The starting design is a 72-residue minibinder that sets two helices against its target, Macro domain-containing protein CT2219.

Target sequence: MPDNVLIHAIKADITSLTVDAIVNAANTSLLGGGGVDGAIHRAAGPKLLEACRELGGCLTGEAKITKGYRLPATFVIHTVGPVWHGGNHGEAELLASCYRNSLKLAIEHHCRTIAFPSISTGIYGYPVEQAAAIAITTVREMLADERGIEKVIFCCFSDRDLDVYQKALAAG

Starting binder sequence: HKLSKEERKKYLEKKKEKIMSELEDLHDEIGKLIDLADKEGDEKSAKEFEEMEKEAVSLGKMVYKVFKRLMQ

Modelled complex:
Amino acid sequence: MPDNVLIHAIKADITSLTVDAIVNAANTSLLGGGGVDGAIHRAAGPKLLEACRELGGCLTGEAKITKGYRLPATFVIHTVGPVWHGGNHGEAELLASCYRNSLKLAIEHHCRTIAFPSISTGIYGYPVEQAAAIAITTVREMLADERGIEKVIFCCFSDRDLDVYQKALAAG
Amino acid sequence: HKLSKEERKKYLEKKKEKIMSELEDLHDEIGKLIDLADKEGDEKSAKEFEEMEKEAVSLGKMVYKVFKRLMQ
């Protein structure tokens, strides 16, 4: 079995993970927010915000990379997920694009390990079952032929989300 | 004192982001309460917190709608 990529879900504080890259669920300004974005900025320290200002924002579905600064993670990949408007506004493609573009950046920066939050499933309102399916499918598709990434973690905030991700991973 | 068009847009964007940031934190706290209710087997409280969660998401949608209009 040549597939050496470990894909799993945990409930943890993403800012505490010692991985090559963590993904930040950012807004288009890249200048911080609440939730996981706020936690990442607080843990990384003020230089993260300075770096984000130089990036000049990020479009929905896109991703940009910074150093991790005071985080144990080497890099932060900032991506902007869609706001859920019922599923008929291209939300699925935009969410998949977040995972794809984040993985592209991780591969370009020689990351072996990456952790994702549950993008768009908080206040942005994306139904978590649908979002988890897109996340897992997209990661599996991107990594089918890729040999650089060794571990992908879906880092969940809640027990409810963890259960959804674990069930979705087991089904596939 | 009237703000320039650019100053008004920057002000509104800051206010939108502040409001969304607080809603994100509120949503997280409600999620912790849902986890607690589930652990305790308190189905009534879990349902009530889930309704609060839905209301927070609905407010977030309204914030986007209103501020999109205001910044046009």
């Amino acid at each position: 079995m040549p597939d050496n990529v470990l894909i799993h879900a945990i409930k943890a504080d993403i800012t505490s993970l010692t991985v090559d890259a963590i993904v930040n669920a950012a807004n288009t300004s890249l200048l911080g927010g609440g939730g996981v974005d706020g936690a990442i900025h607080r843990a990384a320290g003020p230089k993260l915000l300075e770096a984000c200002r130089e990036l000049g924002g990020c479009l929905t579905g896109e991703a940009k990379i910074t150093k991790g600064y005071r985080l144990p993670a080497t890099f932060v990949i900032h991506t902007v997920g869609p706001v859920w408007h019922g599923g008929n506004h291209g939300e699925a493609e935009l969410l998949a694009s977040c995972y794809r573009n984040s993985l592209k950046l991780a591969i370009e920066h020689h990351c072996r390990t990456i952790a994702f939050p549950s993008i768009s499933t908080g206040i942005y309102g994306y139904p978590v079952e649908q979002a988890a399916a897109i996340a897992i499918t997209t990661v599996r598709e991107m990594l089918a032929d890729e040999r650089g990434i060794e571990k992908v973690i879906f880092c969940c905030f809640s027990d409810r989300d963890l259960d959804v991700y674990q069930k979705a991973l087991a089904a596939g | 004192h009237k703000l320039s068009k650019e100053e008004r847009k920057k002000y509104l964007e800051k206010k939108k982001e502040k409001i969304m940031s607080e809603l994100e934190d509120l949503h997280d706290e409600i999620g912790k309460l849902i986890d607690l209710a589930d652990k305790e087997g308190d189905e009534k409280s879990a349902k009530e917190f889930e309704e609060m969660e839905k209301e927070a998401v609905s407010l977030g949608k309204m914030v986007y709608k209103v501020f999109k209009r205001l910044m046009q």

Helix 1 makes most of the contact. Binder residues 17 to 27 run along target loops containing S29, G33 to G35 and G122 to Y124. Farther on, binder D28 and K32 lie against target F157, and binder D35 forms a salt bridge with target K11. From helix 2, binder E53 pairs with target R160 and binder Y64 rests on target V83. All structures and binding effects here are computed estimates, untested by experiment. Each variant is compared with the baseline, the best design up to that point.

## Variant 1: E17D

Q: Is E17D predicted to hurt binding?

A: No, it is predicted to help, and it enters the baseline. Binder E17, on helix 1, hydrogen-bonds to target S29, whereas the shorter aspartate keeps the charge but only grazes target N27 and S29. The contacts do not explain the gain.

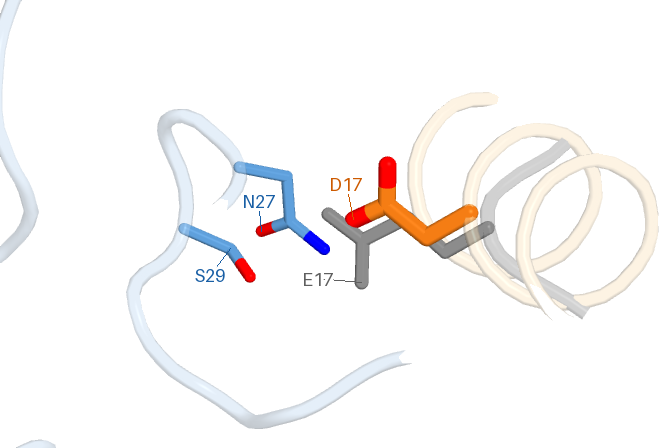
E17D near target N27 and S29, with the old side chain gray, the new one orange and target residues blue. Each close-up shows one of several predicted models, with close polar atoms joined by dashes; the discussion ignores those that don't recur across predictions.

## Variant 2: E24Y/K32I

Q: Does the binder bind better in the model with E24Y/K32I?

A: No, far worse, and both changes are dropped. In the baseline, binder E24 lies against target G34 and I123, and binder K32 against target F157. The variant cannot be placed reliably, so its contacts are unknown. Tyrosine may be too bulky between these loops, but K32I could also be responsible.

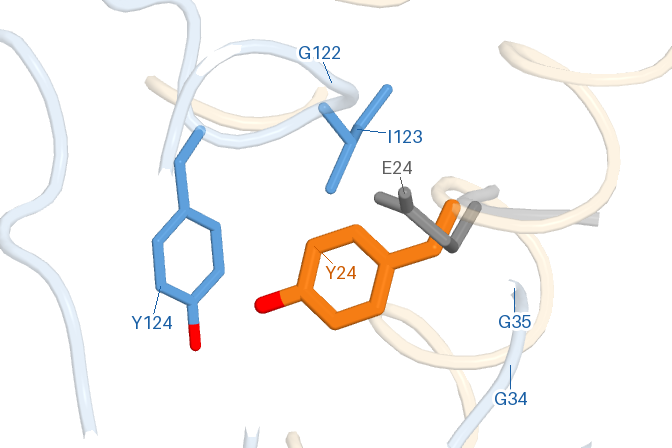
E24Y, with the variant laid onto the earlier pose, near target G34, G35 and G122 to Y124.

## Variant 3: E50W

Q: Will E50W let the binder engage the target more strongly?

A: No, far less strongly by prediction, so the baseline stands. Binder E50, on helix 2, only brushes target R160. Tryptophan lies against that arginine, while binder M20 loses contact with target Y124. Removing a negative charge near R160 or adding bulk may be costly, though the contacts hardly explain so large a drop.

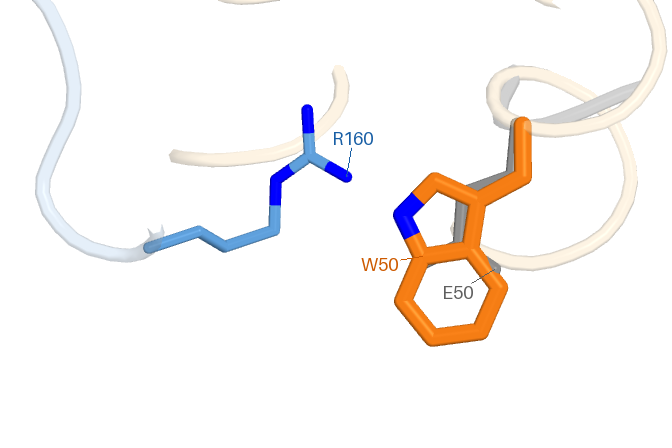
E50W beside target R160.

## Variant 4: G31K/I34V

Q: Should G31K/I34V be expected to bind worse than the baseline?

A: No, it should bind far better, and both changes are carried forward. Binder G31 has no stable contact, but lysine reaches along target F157 to form a salt bridge with target D161. Binder V34 touches target R160, as isoleucine does. Binder D38 and E50 now pair with R160 in place of E53, and binder Y64 loses a hydrogen bond to target Y124. Lysine plausibly suits an aromatic surface beside an acid, and the smaller valine may give R160 room, but their contributions cannot be separated.

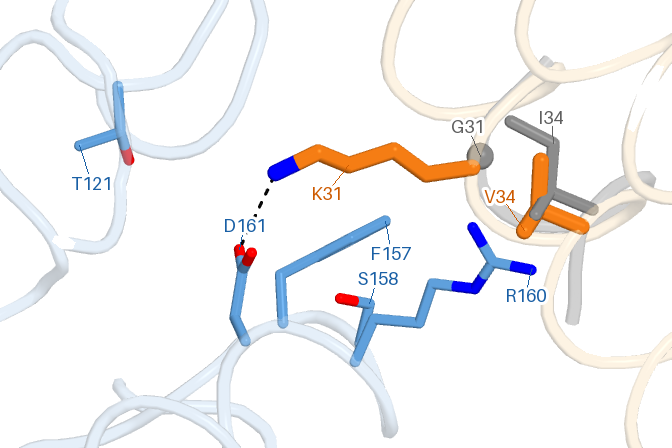
G31K/I34V among target F157, S158, R160 and D161.

## Variant 5: H27Q/G60V

Q: What is the predicted binding consequence of H27Q/G60V?

A: Reduced binding, so neither change stays. Binder Q27 keeps histidine's contacts with target G122 and I123 and adds a hydrogen bond to the I123 backbone. On helix 2, binder V60 presses against I123, which glycine only skims. However, binder L23 loses I123, and binder E24 loses target G35 and moves its backbone hydrogen bond from I123 to target G34. The new side chains may be displacing existing contacts.

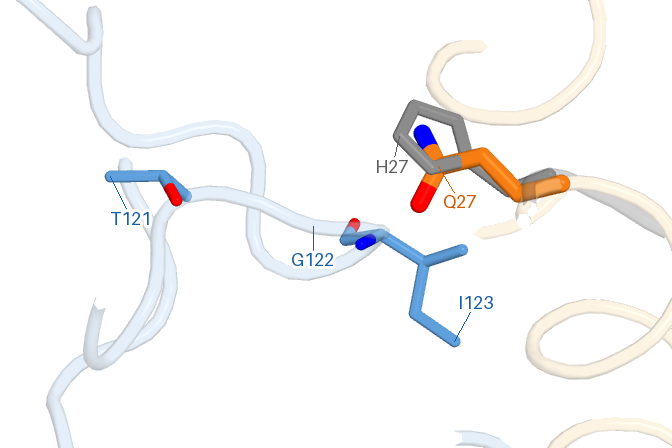
H27Q beside target T121, G122 and I123.

## Variant 6: K39P

Q: Does K39P hurt binding in the model?

A: Yes, it hurts, and lysine stays. Binder K39 sits near the like charge of target K11, while proline makes no lasting contact. Despite that relief, binder V34, D38 and E50 lose contacts with target R160, and binder E53 pairs with it again. Proline cannot donate a backbone hydrogen bond, so it probably disturbs this end of helix 1.

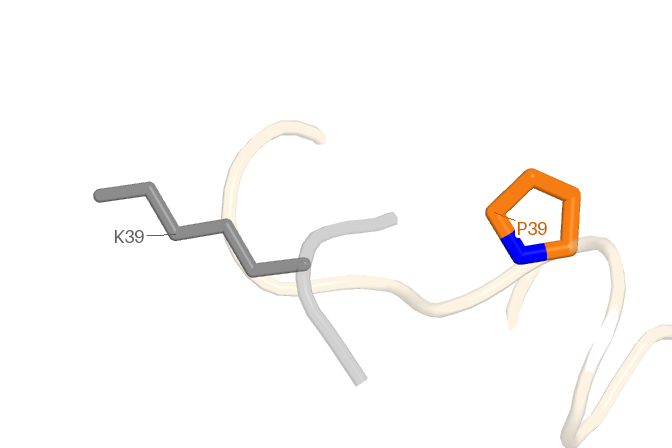
K39P, with the old binder laid onto the new pose and no target residue close enough to draw.

## Variant 7: K31A/K61G

Q: Is the binder predicted to bind better with K31A/K61G?

A: No, worse, and the baseline holds. Binder A31 still touches target F157 but cannot form lysine's salt bridge with target D161. Binder G61 gives up a faint contact with target W84. At target R160, binder E53 returns as D38 and E50 lose contacts. This fits a useful role for binder K31, although glycine may also loosen helix 2.

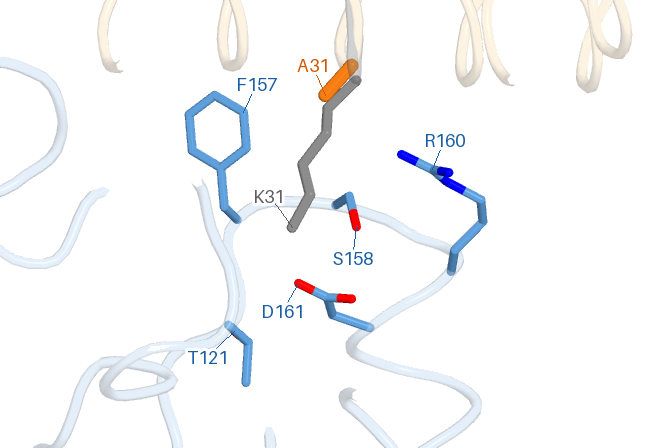
K31A near target F157, R160 and D161.

## Variant 8: D35H/E50W

Q: Will D35H/E50W give stronger predicted engagement?

A: No, far weaker, and both are discarded. Binder D35 pairs with target K11, lies against target S158 and D159, and hydrogen-bonds to the D159 backbone. Histidine retains only glancing contact with K11 and D159. Binder W50 touches target R160 without glutamate's salt bridge. Losing these acids is a likely cause, but E50W is already very damaging alone, so the share due to D35H is unclear.

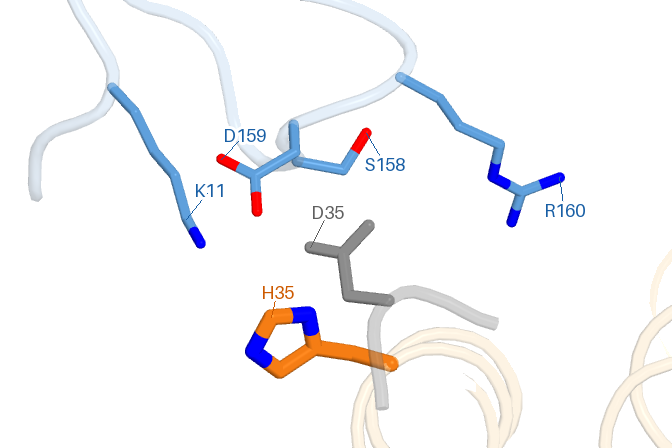
D35H near target K11, S158, D159 and R160.

## Variant 9: H27S/D28Y

Q: Should H27S/D28Y bind worse than the baseline, going by the model?

A: No, about the same, so the baseline is retained. Binder S27 loses histidine's contact with target G122 and scarcely reaches target I123. Binder Y28 keeps aspartate's contact with target F157 and extends to target G35, which binder E24 leaves. The larger side chain may offset the smaller, or neither change may matter much.

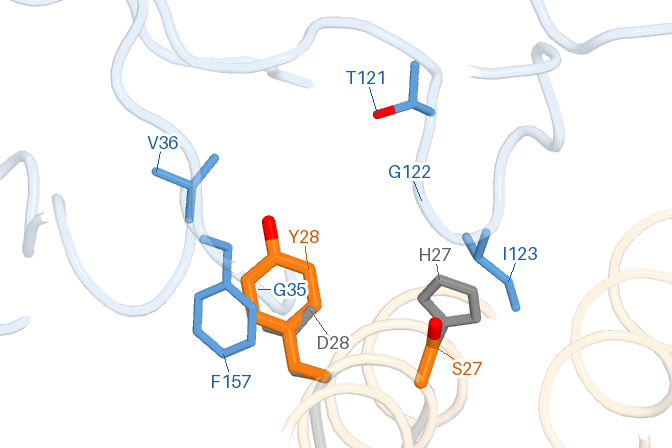
H27S/D28Y near target G35, G122, I123 and F157.

## Variant 10: E24S/D35E

Q: How does E24S/D35E affect computed binding?

A: Binding is essentially unaltered, and the pair is not adopted. Binder S24 still meets target G34 and I123, without glutamate's contact with target G35 or its hydrogen bond to the I123 backbone. Binder E35 preserves the salt bridge with target K11 and the hydrogen bond to the target D159 backbone. Either acid appears to serve at 35, while the one at 24 seems dispensable.

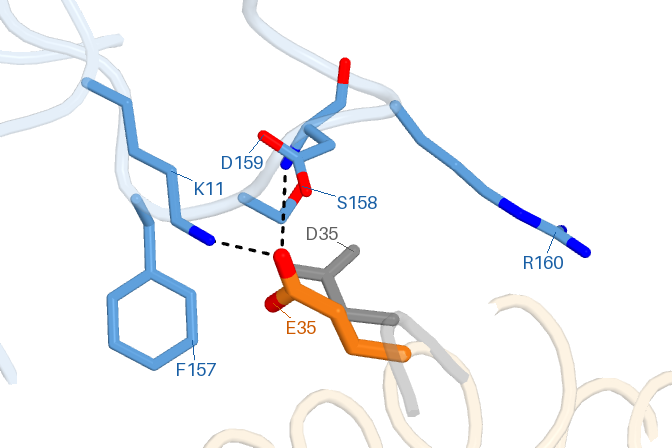
D35E near target K11, S158 and D159.

## Variant 11: E24K/D25Q

Q: Is E24K/D25Q expected to hurt binding?

A: Yes, it hurts, and both changes are left behind. Binder K24 keeps target G34 and I123 but loses target G35 and the hydrogen bond to I123. Binder Q25 lacks aspartate's hydrogen bond to the G35 backbone and hardly reaches that residue. Since serine at 24 loses the same contacts in a neutral variant, the cost may lie in lysine's charge or length, or in losing binder D25.

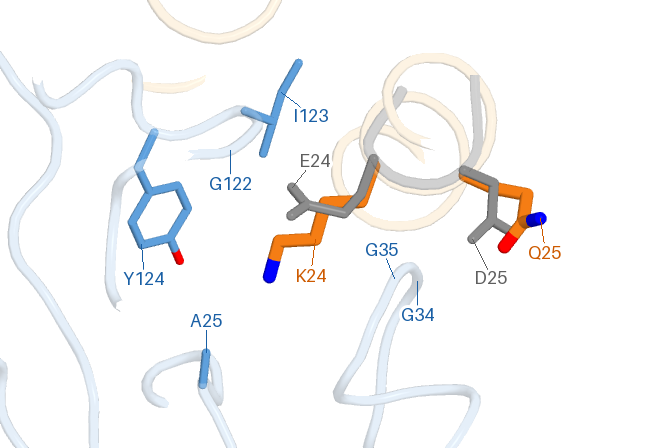
E24K/D25Q near target G34, G35 and G122 to Y124.

## Variant 12: D28N/D35Y

Q: Does D28N/D35Y improve predicted binding?

A: No, it is far worse, so the baseline remains. Binder N28 only brushes target G35 and F157, where aspartate sits firmly against F157. Binder Y35 loses the salt bridge with target K11 and the hydrogen bond to target D159, and binder V34 leaves target R160. As with histidine, a ring at 35 seems a poor substitute for a carboxylate, though D28N may contribute.

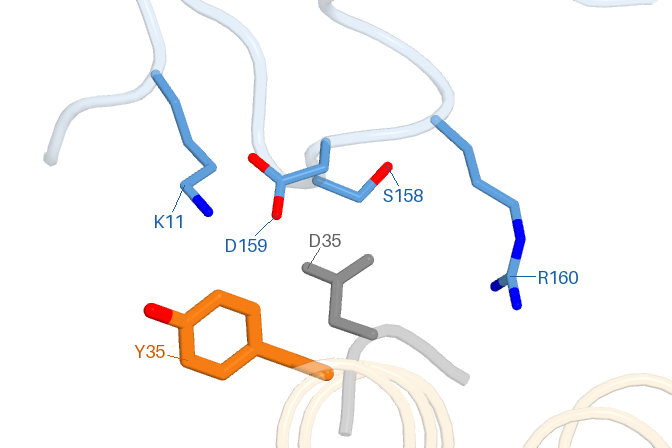
D35Y near target K11, S158, D159 and R160.

## Variant 13: S21E/D38E

Q: Will S21E/D38E let the modeled binder engage more strongly?

A: No, less strongly, and neither is kept. Binder S21 touches target G33 and hydrogen-bonds to the target G34 backbone; glutamate touches both without that bond. Binder E38 keeps the salt bridge with target R160 and adds close contact. Binder E24 loses target G35 and shifts its hydrogen bond from target I123 to G34. Glutamate at 21 may crowd the glycine loop, but its effect is not isolated.

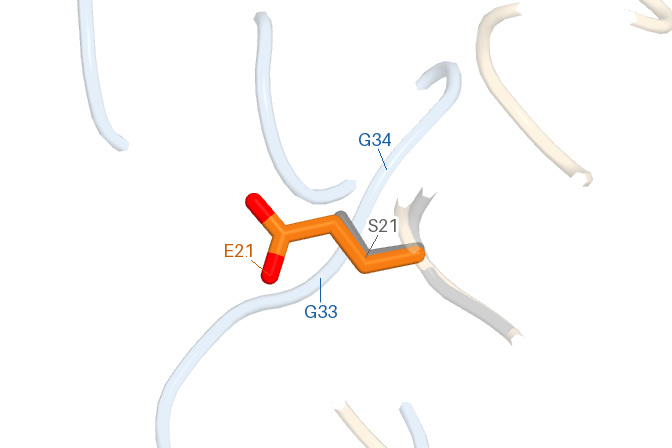
S21E beside target G33 and G34.

## Variant 14: S21A/Y64L

Q: Should we expect S21A/Y64L to bind worse than the baseline?

A: No, it should bind better, and it becomes the baseline. Binder A21 keeps target G33 without serine's hydrogen bond to target G34. Binder L64 keeps target V83 but gives up tyrosine's contact with target H85. Binder V57 now reaches target I123 and binder K61 hydrogen-bonds to the target W84 backbone, while binder E24 loses its hydrogen bond to I123. Together, the smaller side chains may let helix 2 settle closer.

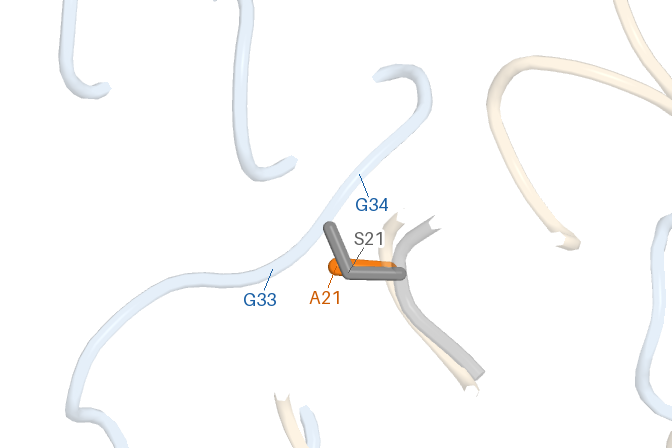
S21A beside target G33 and G34.

## Variant 15: E24V/E50Q

Q: What does E24V/E50Q mean for predicted binding?

A: Little change, so the baseline stays. Binder V24 keeps target G34 and I123 without glutamate's hydrogen bond to the G34 backbone. Binder Q50 trades glutamate's close contact and salt bridge with target R160 for a hydrogen bond. A neutral polar partner apparently suffices here, which suggests that tryptophan's cost involves more than lost charge.

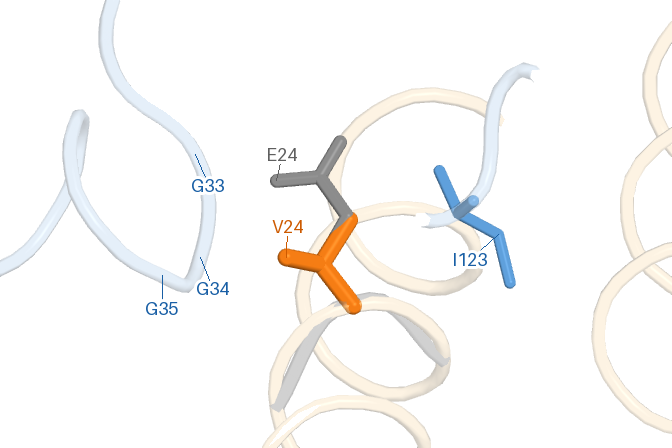
E24V near target G33, G34, G35 and I123.

## The resulting design

The best design is variant 14, carrying E17D/S21A/G31K/I34V/Y64L. Its interface is modeled with confidence, and it is predicted to bind far better than the start.

Final binder sequence: HKLSKEERKKYLEKKKDKIMAELEDLHDEIKKLVDLADKEGDEKSAKEFEEMEKEAVSLGKMVLKVFKRLMQ

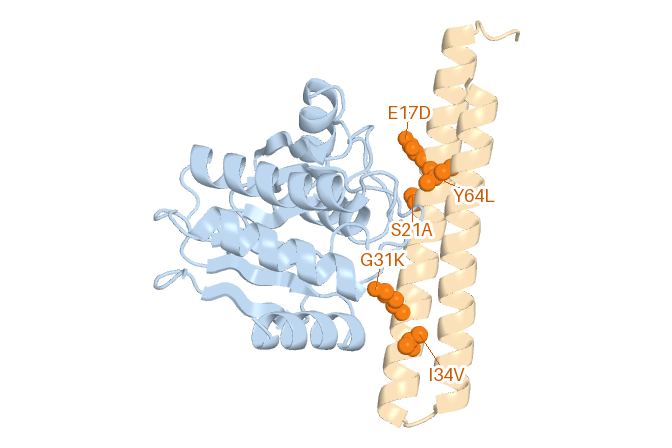
The final complex, with the target pale blue, the binder pale orange and side chains that differ from the start as orange spheres.

## What this target wants

The predictions favor matched charges around the target's K11 and F157 to D161: an acid at binder 35 for K11, and lysine at binder 31 for F157 and D161, introduced together with valine at 34. Target R160 is well served by binder D38 and by glutamate or glutamine at binder 50.

Along the target's glycine loop, they favor alanine at binder 21, paired with leucine at 64 against target V83, and aspartate at binder 17. Binder 24 accepts glutamate, serine or valine in the combinations tried. Binder M20, L23, H27 and V57 surround target I123, while binder D25 holds the target G35 backbone.

The clearest things to avoid are tryptophan at binder 50 and proline at 39. Rings at binder 35, tyrosine or lysine at 24 and glutamate at 21 also look unfavorable, though each appears only alongside another change.